The target is a DUF2835 family protein from Halomonadaceae, or possibly one domain of it. The binding site spans a set of strands and the loops beside them, and the binder is a nanobody, numbered sequentially along its chain.

Target sequence: MAGESVIVDVVIHRDDWLRVYEGTAWRVWVRARDGRSVVFPARILQPWMEHEGVFGSFMIHYDGEGKFHSVEKIGDVPRDTPPSPIG

Starting nanobody: QVQLQESGGGLVQPGGSLRLSCAASGFTVSDKAMGWFRQAPGKEREFVAASIADLGRTNYADSVKGRFTISTDNAKNTVYLQMNSLNSGDTAVYYCAAERTEIIIFGRPSSYAYWGQGTQVTVSS

Predicted starting complex, target first:
């Protein structure tokens, strides 16, 4: 059993991601597909950073204590997904 | 060493207000997801409210939205739960909790590693 997972749809525009790079933001808040409010470190999405920002649907794997294990991009972010708060 | 100590519980009439406090040591409350849970006798522990002050995000159980407000005082390293318009369904032991690790699901008790001892709130009919 691989622990727990959650699917999040993420939209982080370039200007917001620059705040992560500059160190003035480091966490992302999203409402997961199952309706729960989830917070995770922005840095786990760095492999998918592109010129315009980070955009995608991701499966985040973690253990029962909330320790991060891995993340994978599972698809394109749904149309009309609002920008993800970052701070 | 991380410690959380709740205070401010007591007996209150329906419609009344109380403010619970959770004094923290061993970490800075503004950096962490902080939560309030409650447990009535014979019931499972229930999510009430959570926040990450640095992120500016709060989350409330539907049953308390509009009546309860979570806040922080960074100078005192303390988290508050302002409870207004109390009713008998709010009677419970209230617990302060602090995040466990990197992935936080606000309404989930296992996202929190540290817990206070609890403070009793009783709303008399």
């Amino acid at each position: 059993m691989a622990g727990e997972s959650v699917i999040v749809d993420v939209v982080i525009h370039r200007d917001d991601w620059l705040r992560v790079y500059e160190g003035t933001a480091w966490r992302v808040w999203v409402r997961a597909r199952d309706g729960r409010s989830v917070v995770f470190p922005a840095r786990i999405l760095q492999p998918w950073m592109e010129h315009e920002g980070v955009f995608g649907s991701f499966m985040i794997h973690y253990d029962g204590e909330g320790k991060f294990h891995s993340v994978e991009k599972i698809g394109d972010v749904p149309r009309d997904t609002p920008p993800s708060p970052i701070g | 060493q991380v410690q959380l100590q709740e205070s401010g519980g007591g007996l209150v009439q329906p419609g009344g207000s109380l403010r619970l406090s959770c004094a923290a040591s061993g970490f800075t409350v503004s950096d962490k997801a902080m939560g309030w849970f409650r447990q009535a006798p014979g019931k499972e522990r229930e999510f009430v409210a959570a926040s990450i002050a640095d992120l500016g995000r709060t989350n409330y159980a539907d049953s308390v939205k509009g009546r309860f407000t979570i806040s922080t005082d960074n100078a005192k390293n303390t988290v508050y739960l302002q409870m207004n318009s109390l009713n008998s369904g709010d009677t419970a032991v209230y617990y302060c909790a602090a995040e466990r690790t990197e992935i936080i699901i606000f309404g989930r008790p296992s996202s929190y590693a540290y817990w206070g001892q609890g403070t009793q709130v009783t709303v008399s009919s």

All structures and binding outcomes here are computed predictions, not laboratory measurements. Each design makes changes to the parent, the best nanobody so far.

## Design 1

Q: In the binder's CDR3, Thr101 rests against target Gly66, and Ser110 grazes Gly64 and Glu65. Is T101V with S110V a predicted downgrade from the parent?

A: Yes, a downgrade, with no reliable pose. Both changes remove a hydroxyl, which may suit this polar target loop poorly.

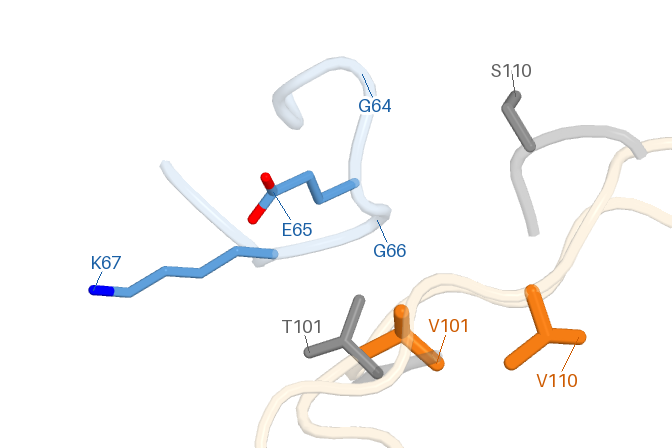
T101V and S110V beside target Gly64, Glu65, Gly66 and Lys67, with old side chains gray, new ones orange and target residues blue. Only one of the repeated predictions is pictured each time, with dashes for its possible hydrogen bonds; a bond that most other predictions lack is treated as absent in the text.

## Design 2

Q: CDR2's Arg57 lies against target Trp29 and Pro85. In CDR3, Ile104 pairs backbones with target Val39, and Ile105 contacts Arg36 and Tyr62. Predicted verdict on R57M, I104Y and I105V?

A: Detrimental. The binder finds no convincing placement. A bulky tyrosine might disturb the backbone pairing, though any of the three changes could be responsible.

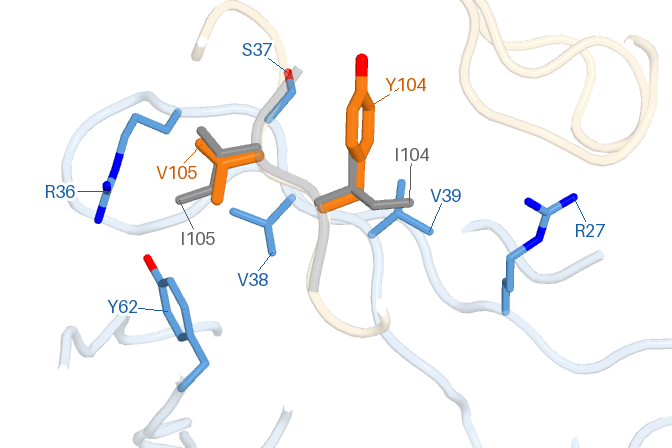
I104Y and I105V near target Arg36, Val38, Val39 and Tyr62.

## Design 3

Q: CDR1's Asp31 makes a backbone hydrogen bond to target Arg27, and CDR3's Arg100 leans on Glu65. Is the D31G, R100M variant expected to bind more tightly than the parent?

A: No; predicted binding is weaker and the pose uncertain. Each change removes a charge opposite to its target neighbor's, possibly costing some attraction.

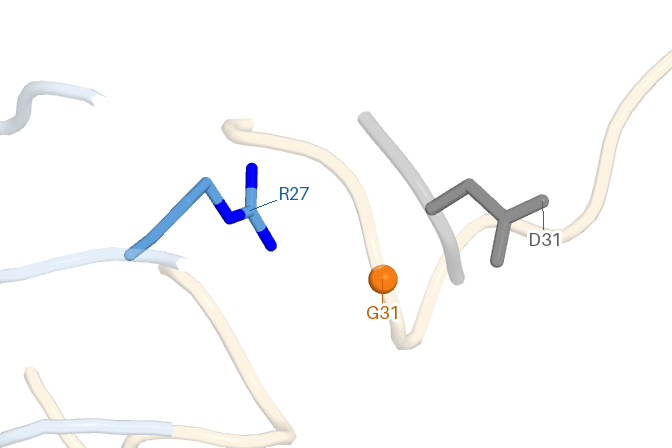
D31G next to target Arg27.

## Design 4

Q: CDR3's Ile103 nestles among target Phe40, Ile60, Tyr62, Gly66 and Phe68, sharing a backbone hydrogen bond with Gly66. Binder Ser110 skims Gly64 and Glu65. Is the I103S, S110T variant predicted to bind more strongly?

A: No, it appears to bind more weakly, and no dependable pose emerges. Serine is probably too small and polar for this hydrophobic pocket, although S110T may contribute.

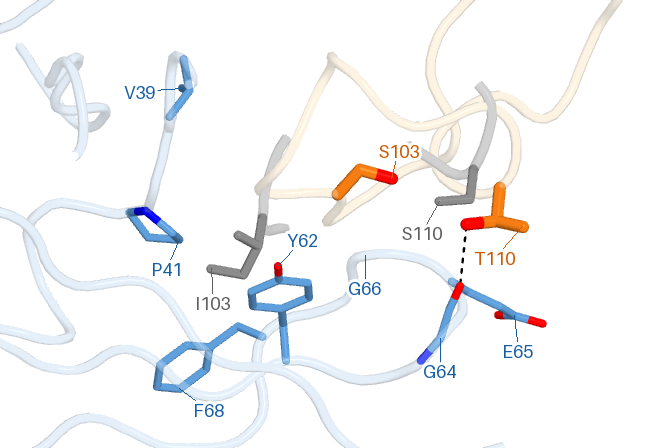
I103S and S110T with target Tyr62, Gly64, Glu65, Gly66 and Phe68.

## Design 5

Q: CDR2's Ile52 touches target Arg27 and Val39. CDR3's Arg108 forms a salt bridge with target Glu4 but sits near the like-charged Arg36. Is I52W with R108K a predicted gain, loss or neutral for binding?

A: Loss, with the placement unresolved. Lysine preserves the charge, so crowding by the large tryptophan is the likelier explanation.

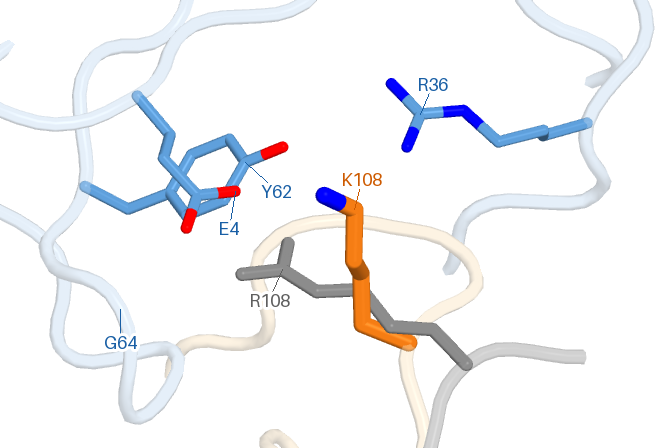
R108K, overlaid on the parent's pose, near target Glu4 and Arg36.

## Design 6

Q: CDR3's Glu102 contacts target Pro41 and Phe68, hydrogen bonds to the latter's backbone and forms a salt bridge with Arg43. Binder Ile103 fills the pocket, and Ile105 meets target Arg36 and Tyr62. Should E102Q, I103D and I105D count as a predicted downgrade?

A: Yes, a downgrade, without a trustworthy pose. Burying aspartate among hydrophobic side chains is probably costly, and glutamine cannot keep the salt bridge.

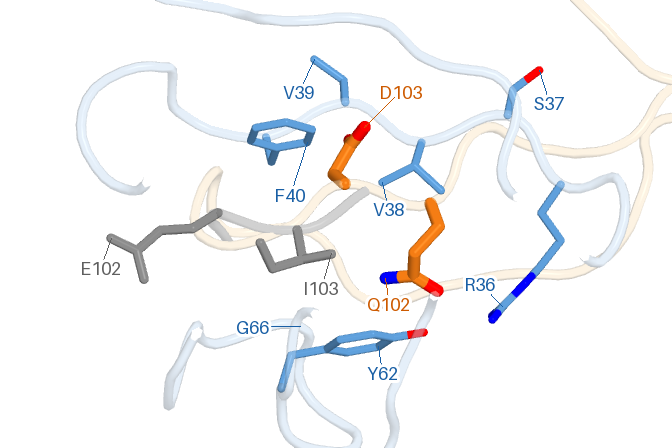
E102Q and I103D with target Val39, Phe40, Tyr62 and Gly66.

## Design 7

Q: Binder Ile103 occupies the pocket, Ile104 pairs with target Val39, and Arg108 bridges to Glu4. Predicted verdict on I103L, I104A and R108Y?

A: Detrimental; no clear pose forms. Leucine stays hydrophobic but differs in shape, alanine favors strands less than isoleucine does, and tyrosine lacks the charge. Any of these could matter.

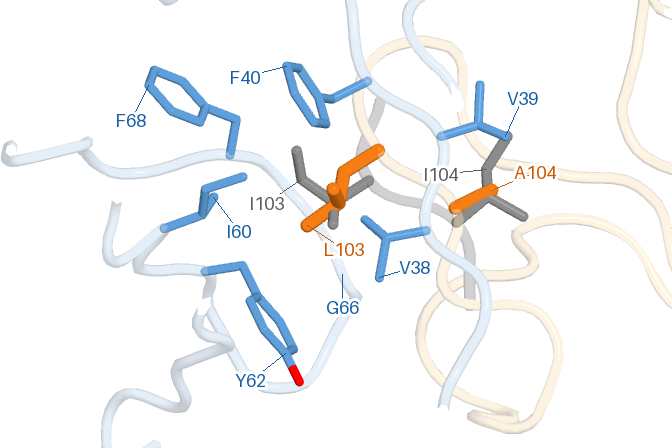
I103L and I104A among target Val39, Phe40, Ile60, Tyr62 and Phe68.

## Design 8

Q: CDR2's Asn59 hydrogen bonds to target Ser37, while CDR3's Glu99 and Arg108 form salt bridges with target Arg27 and Glu4, respectively. With N59S, E99K and R108G, is binding expected to be tighter?

A: No; it is computed to be weaker, with no settled pose. Likely reasons are that both salt bridges lose their binder partners and that Lys99 would face a positive target residue.

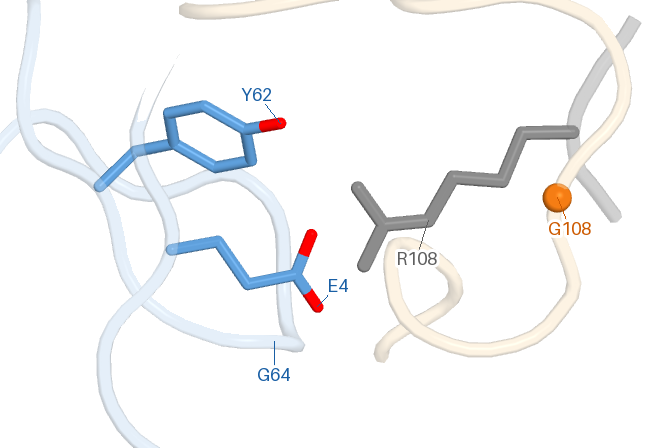
R108G near target Glu4, Tyr62 and Gly64.

## Design 9

Q: Binder Arg57 lies against target Trp29 and Pro85, and binder Thr101 touches Gly66. Is the R57E, T101H variant predicted to bind more strongly?

A: Yes, it appears to bind more strongly, and it becomes the parent. Glu57 keeps both contacts despite the reversed charge, while His101 spreads across target Glu65, Gly66 and Lys67. That broader coverage may explain the gain, though neither change is tested alone. Elsewhere, binder Leu55 leaves target Val39, and Glu102 loses its hydrogen bond to target Phe68.

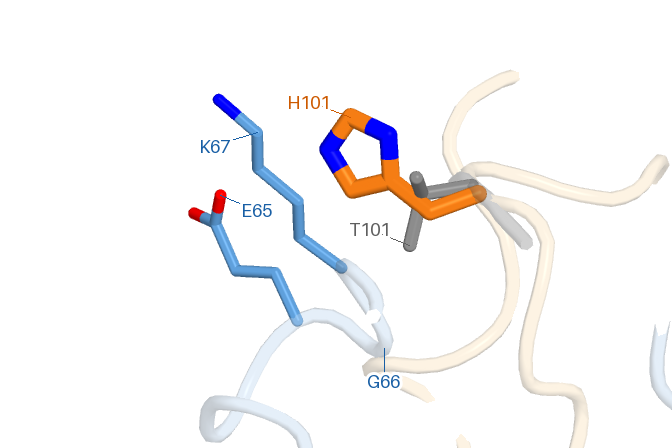
T101H against target Glu65, Gly66 and Lys67.

## Design 10

Q: In CDR2, Leu55 contacts target Trp29, Ile86 and Gly87, and Glu57 contacts Trp29 and Pro85. CDR3's Gly107 has no lasting partner. Are L55V, E57K and G107P together a predicted gain, loss or neutral?

A: Loss. Val55 reaches only target Pro85 and Gly87, Lys57 keeps the same partners, and Pro107 makes no consistent contact. Binder Ile105 picks up target Tyr62, but Phe106 slips off Trp29. Thinner coverage of that tryptophan may be the cost in this combination.

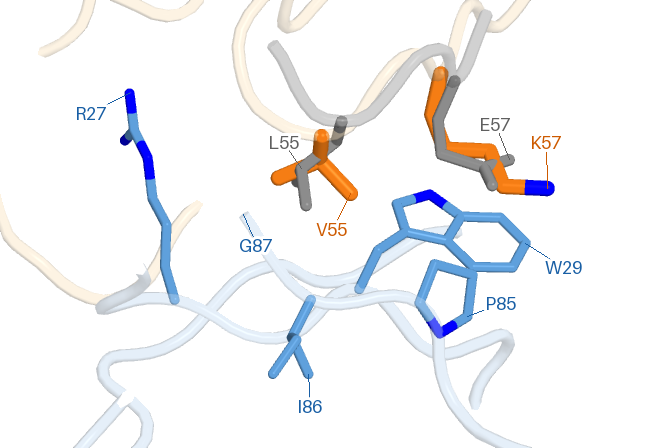
L55V and E57K near target Trp29, Pro85, Ile86 and Gly87.

## Design 11

Q: Binder Arg100 leans on target Glu65, and binder Glu102 on Pro41 and Phe68. Is R100W with E102S a predicted downgrade?

A: Yes, a large one, leaving no credible pose. Tryptophan offers no charge to complement target Glu65, and serine is probably too short to preserve the packing.

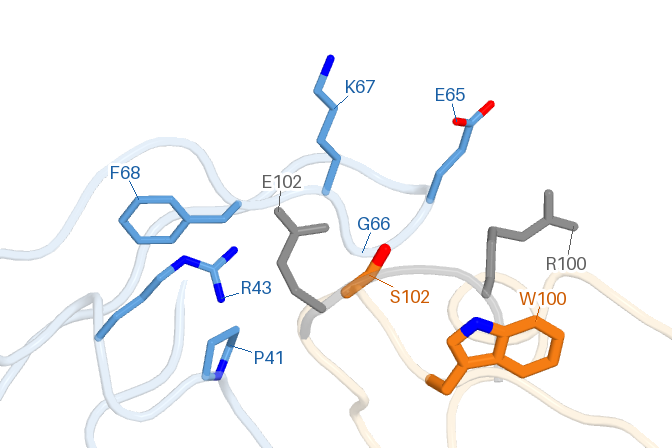
R100W and E102S with target Pro41, Arg43, Glu65 and Phe68.

## Design 12

Q: Binder Leu55 touches target Trp29, Ile86 and Gly87. Binder Arg108 bridges to Glu4 near Arg36, and Ser110 now hydrogen bonds to the backbone of target Gly64. Predicted verdict on L55M, R108K and S110Y?

A: Strongly detrimental, with no reliable placement. Tyrosine is the most drastic change and probably cannot reproduce serine's close hydrogen bond, but its effect is not isolated.

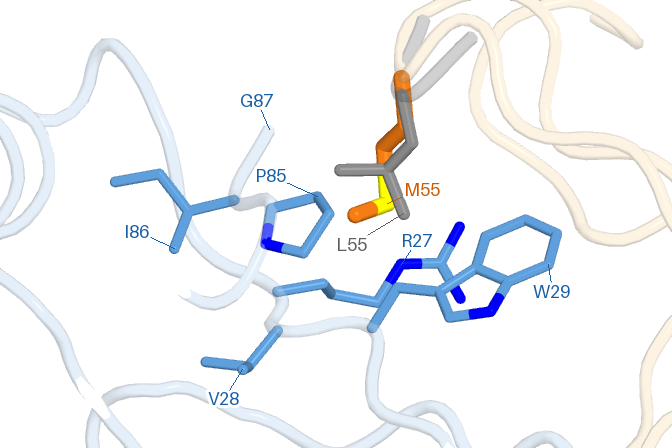
L55M near target Trp29, Pro85, Ile86 and Gly87.

## Design 13

Q: Binder Ile52 sits against target Val39, and Glu99 pairs with target Arg27. Is the I52E, E99Q variant expected to bind more tightly?

A: No; predicted binding is far weaker and the pose is in doubt. Placing a charge against valine while neutralizing a salt bridge plausibly harms both contacts.

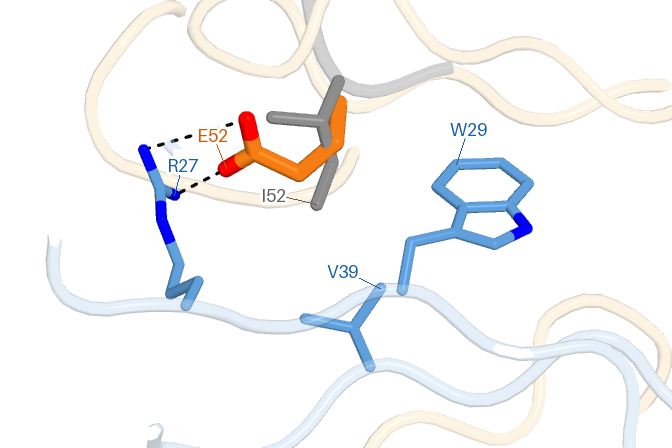
I52E beside target Arg27, Trp29 and Val39.

## Design 14

Q: Binder Leu55 covers target Trp29, Ile86 and Gly87, while Ile103 fills the pocket and bonds to the backbone of target Gly66. Is the L55G, I103P variant predicted to bind more strongly?

A: No, it appears to bind much more weakly, with no convincing pose. Glycine has no side chain to pack, and proline lacks a backbone NH and fits strands poorly, so both may hurt.

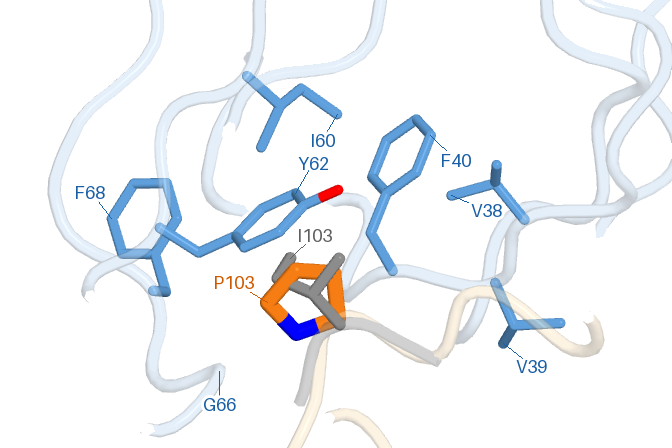
I103P among target Phe40, Ile60, Tyr62, Gly66 and Phe68.

## Design 15

Q: Binder Ile52 meets target Val39, and binder Leu55 meets Trp29, Ile86 and Gly87. Is I52T with L55A a predicted gain, loss or neutral?

A: A large loss, and the binder's position is unresolved. Shrinking both side chains probably leaves CDR2 too little hydrophobic surface for this patch.

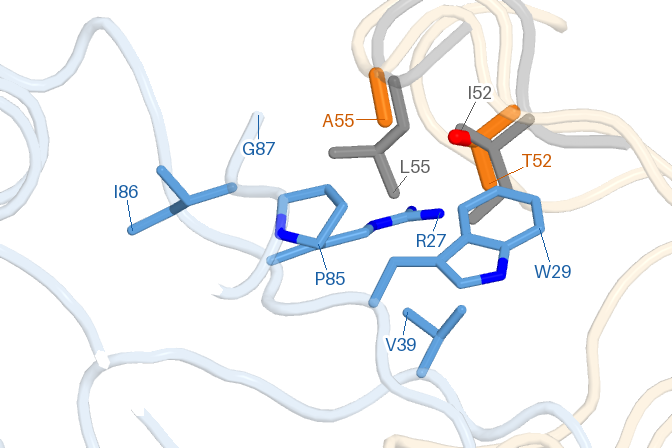
I52T and L55A with target Trp29, Val39, Ile86 and Gly87.

## Design 16

Q: Binder Glu57 touches target Trp29 and Pro85. CDR3's Phe106 contacts target Trp29, Ser37 and Val39, pairing backbones with Ser37, while Gly107 has no regular partner. Do E57K, F106I and G107P make a predicted downgrade?

A: No, a large upgrade, and this is the new parent. Lys57 retains its contacts, Ile106 keeps all but Trp29, and Pro107 rests on target Arg36. Binder Asp54 gains a salt bridge to Arg27, Leu55 regains Val39, and Glu102 recovers its bond to Phe68. Binder Asp31 and Ile52 lose their contacts with Arg27 and Val39, respectively.

Isoleucine's preference for strands and proline's rigidity may together steady CDR3. Design 10 also has E57K and G107P, but with L55V instead of F106I, so their value seems to depend on their neighbors.

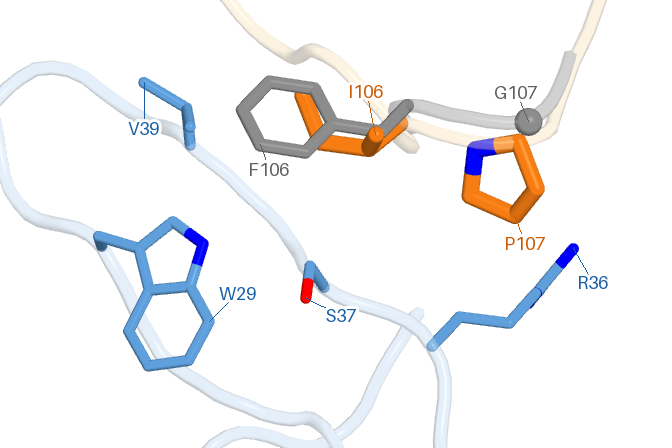
F106I and G107P with target Trp29, Arg36, Ser37 and Val39.

## Design 17

Q: Binder Leu55 now contacts target Arg27, Trp29, Val39, Ile86 and Gly87. Binder Arg108 still bridges to Glu4 close to Arg36. Predicted verdict on L55V with R108K?

A: Beneficial, and both changes carry forward. Val55 sits against target Trp29, Pro85 and Ile86, and binder Ile52 returns to Val39. Lys108 keeps the salt bridge without the close approach to Arg36, which may ease repulsion. Each change also appears in earlier losing combinations, so neither is a guaranteed gain.

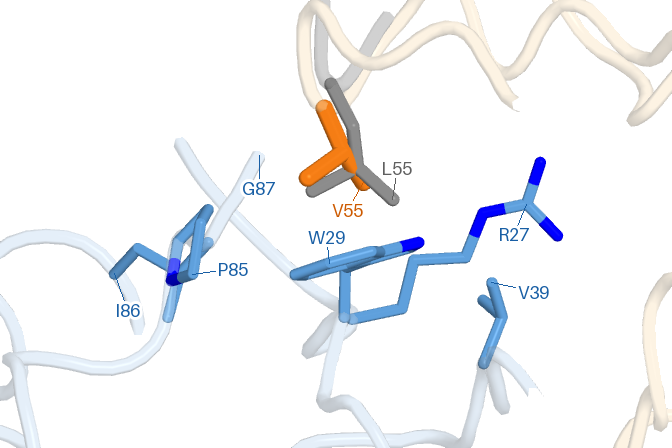
L55V near target Trp29, Val39, Pro85 and Ile86.

## Design 18

Q: Binder Ile103 holds the pocket and its backbone bond to target Gly66, while Ile104 both pairs with and packs against Val39. Is the I103P, I104L variant expected to bind more tightly?

A: No; it is predicted to bind far more weakly, without a dependable pose. As in design 14, proline probably disrupts the backbone pairing, though I104L may share the blame.

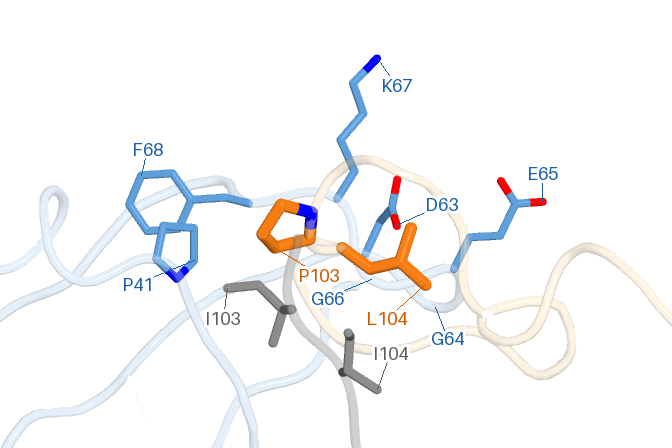
I103P and I104L, overlaid on the parent's pose, near target Pro41, Gly66 and Phe68.

## What the target wants

The best nanobody is design 17, which has a confidently modelled interface and is predicted to bind far better than the start. Its net changes are L55V, R57K, T101H, F106I, G107P and R108K.

Final sequence: QVQLQESGGGLVQPGGSLRLSCAASGFTVSDKAMGWFRQAPGKEREFVAASIADVGKTNYADSVKGRFTISTDNAKNTVYLQMNSLNSGDTAVYYCAAERHEIIIIPKPSSYAYWGQGTQVTVSS

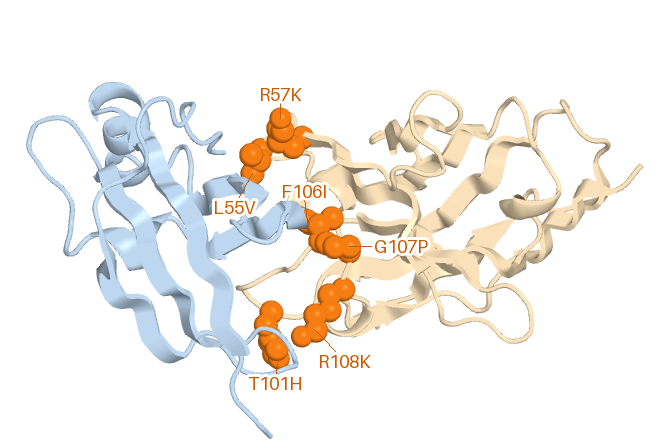
The final complex, with the target pale blue, the binder pale orange and side chains that differ from the start as orange spheres.

The predictions favor a CDR3 that lies like an extra strand along target Ser37 to Val39, with isoleucines at binder positions 103 to 106 followed by Pro107. Ile103 fills the pocket of target Phe40, Ile60, Tyr62 and Phe68, and every design that replaces it fares worse. In CDR2, medium-sized hydrophobic residues at 52 and 55 suit target Val39, Trp29 and Ile86, while position 57 packs on Trp29 and Pro85 with a long side chain of either charge.

Around this core, the predictions favor complementary polar groups: binder Asp54 and Glu99 for target Arg27, Arg100 for Glu65, and Lys108 for Glu4. Binder His101 covers the target loop around Gly66, and Asn59, Glu102 and Ser110 supply hydrogen bonds to target Ser37, Phe68 and Gly64.

They disfavor proline or polar residues at binder position 103, bulky or polar ones at 52, very small ones at 55, and removal of the paired charges. Because every design combines changes, these preferences are inferences and may shift with the surrounding residues.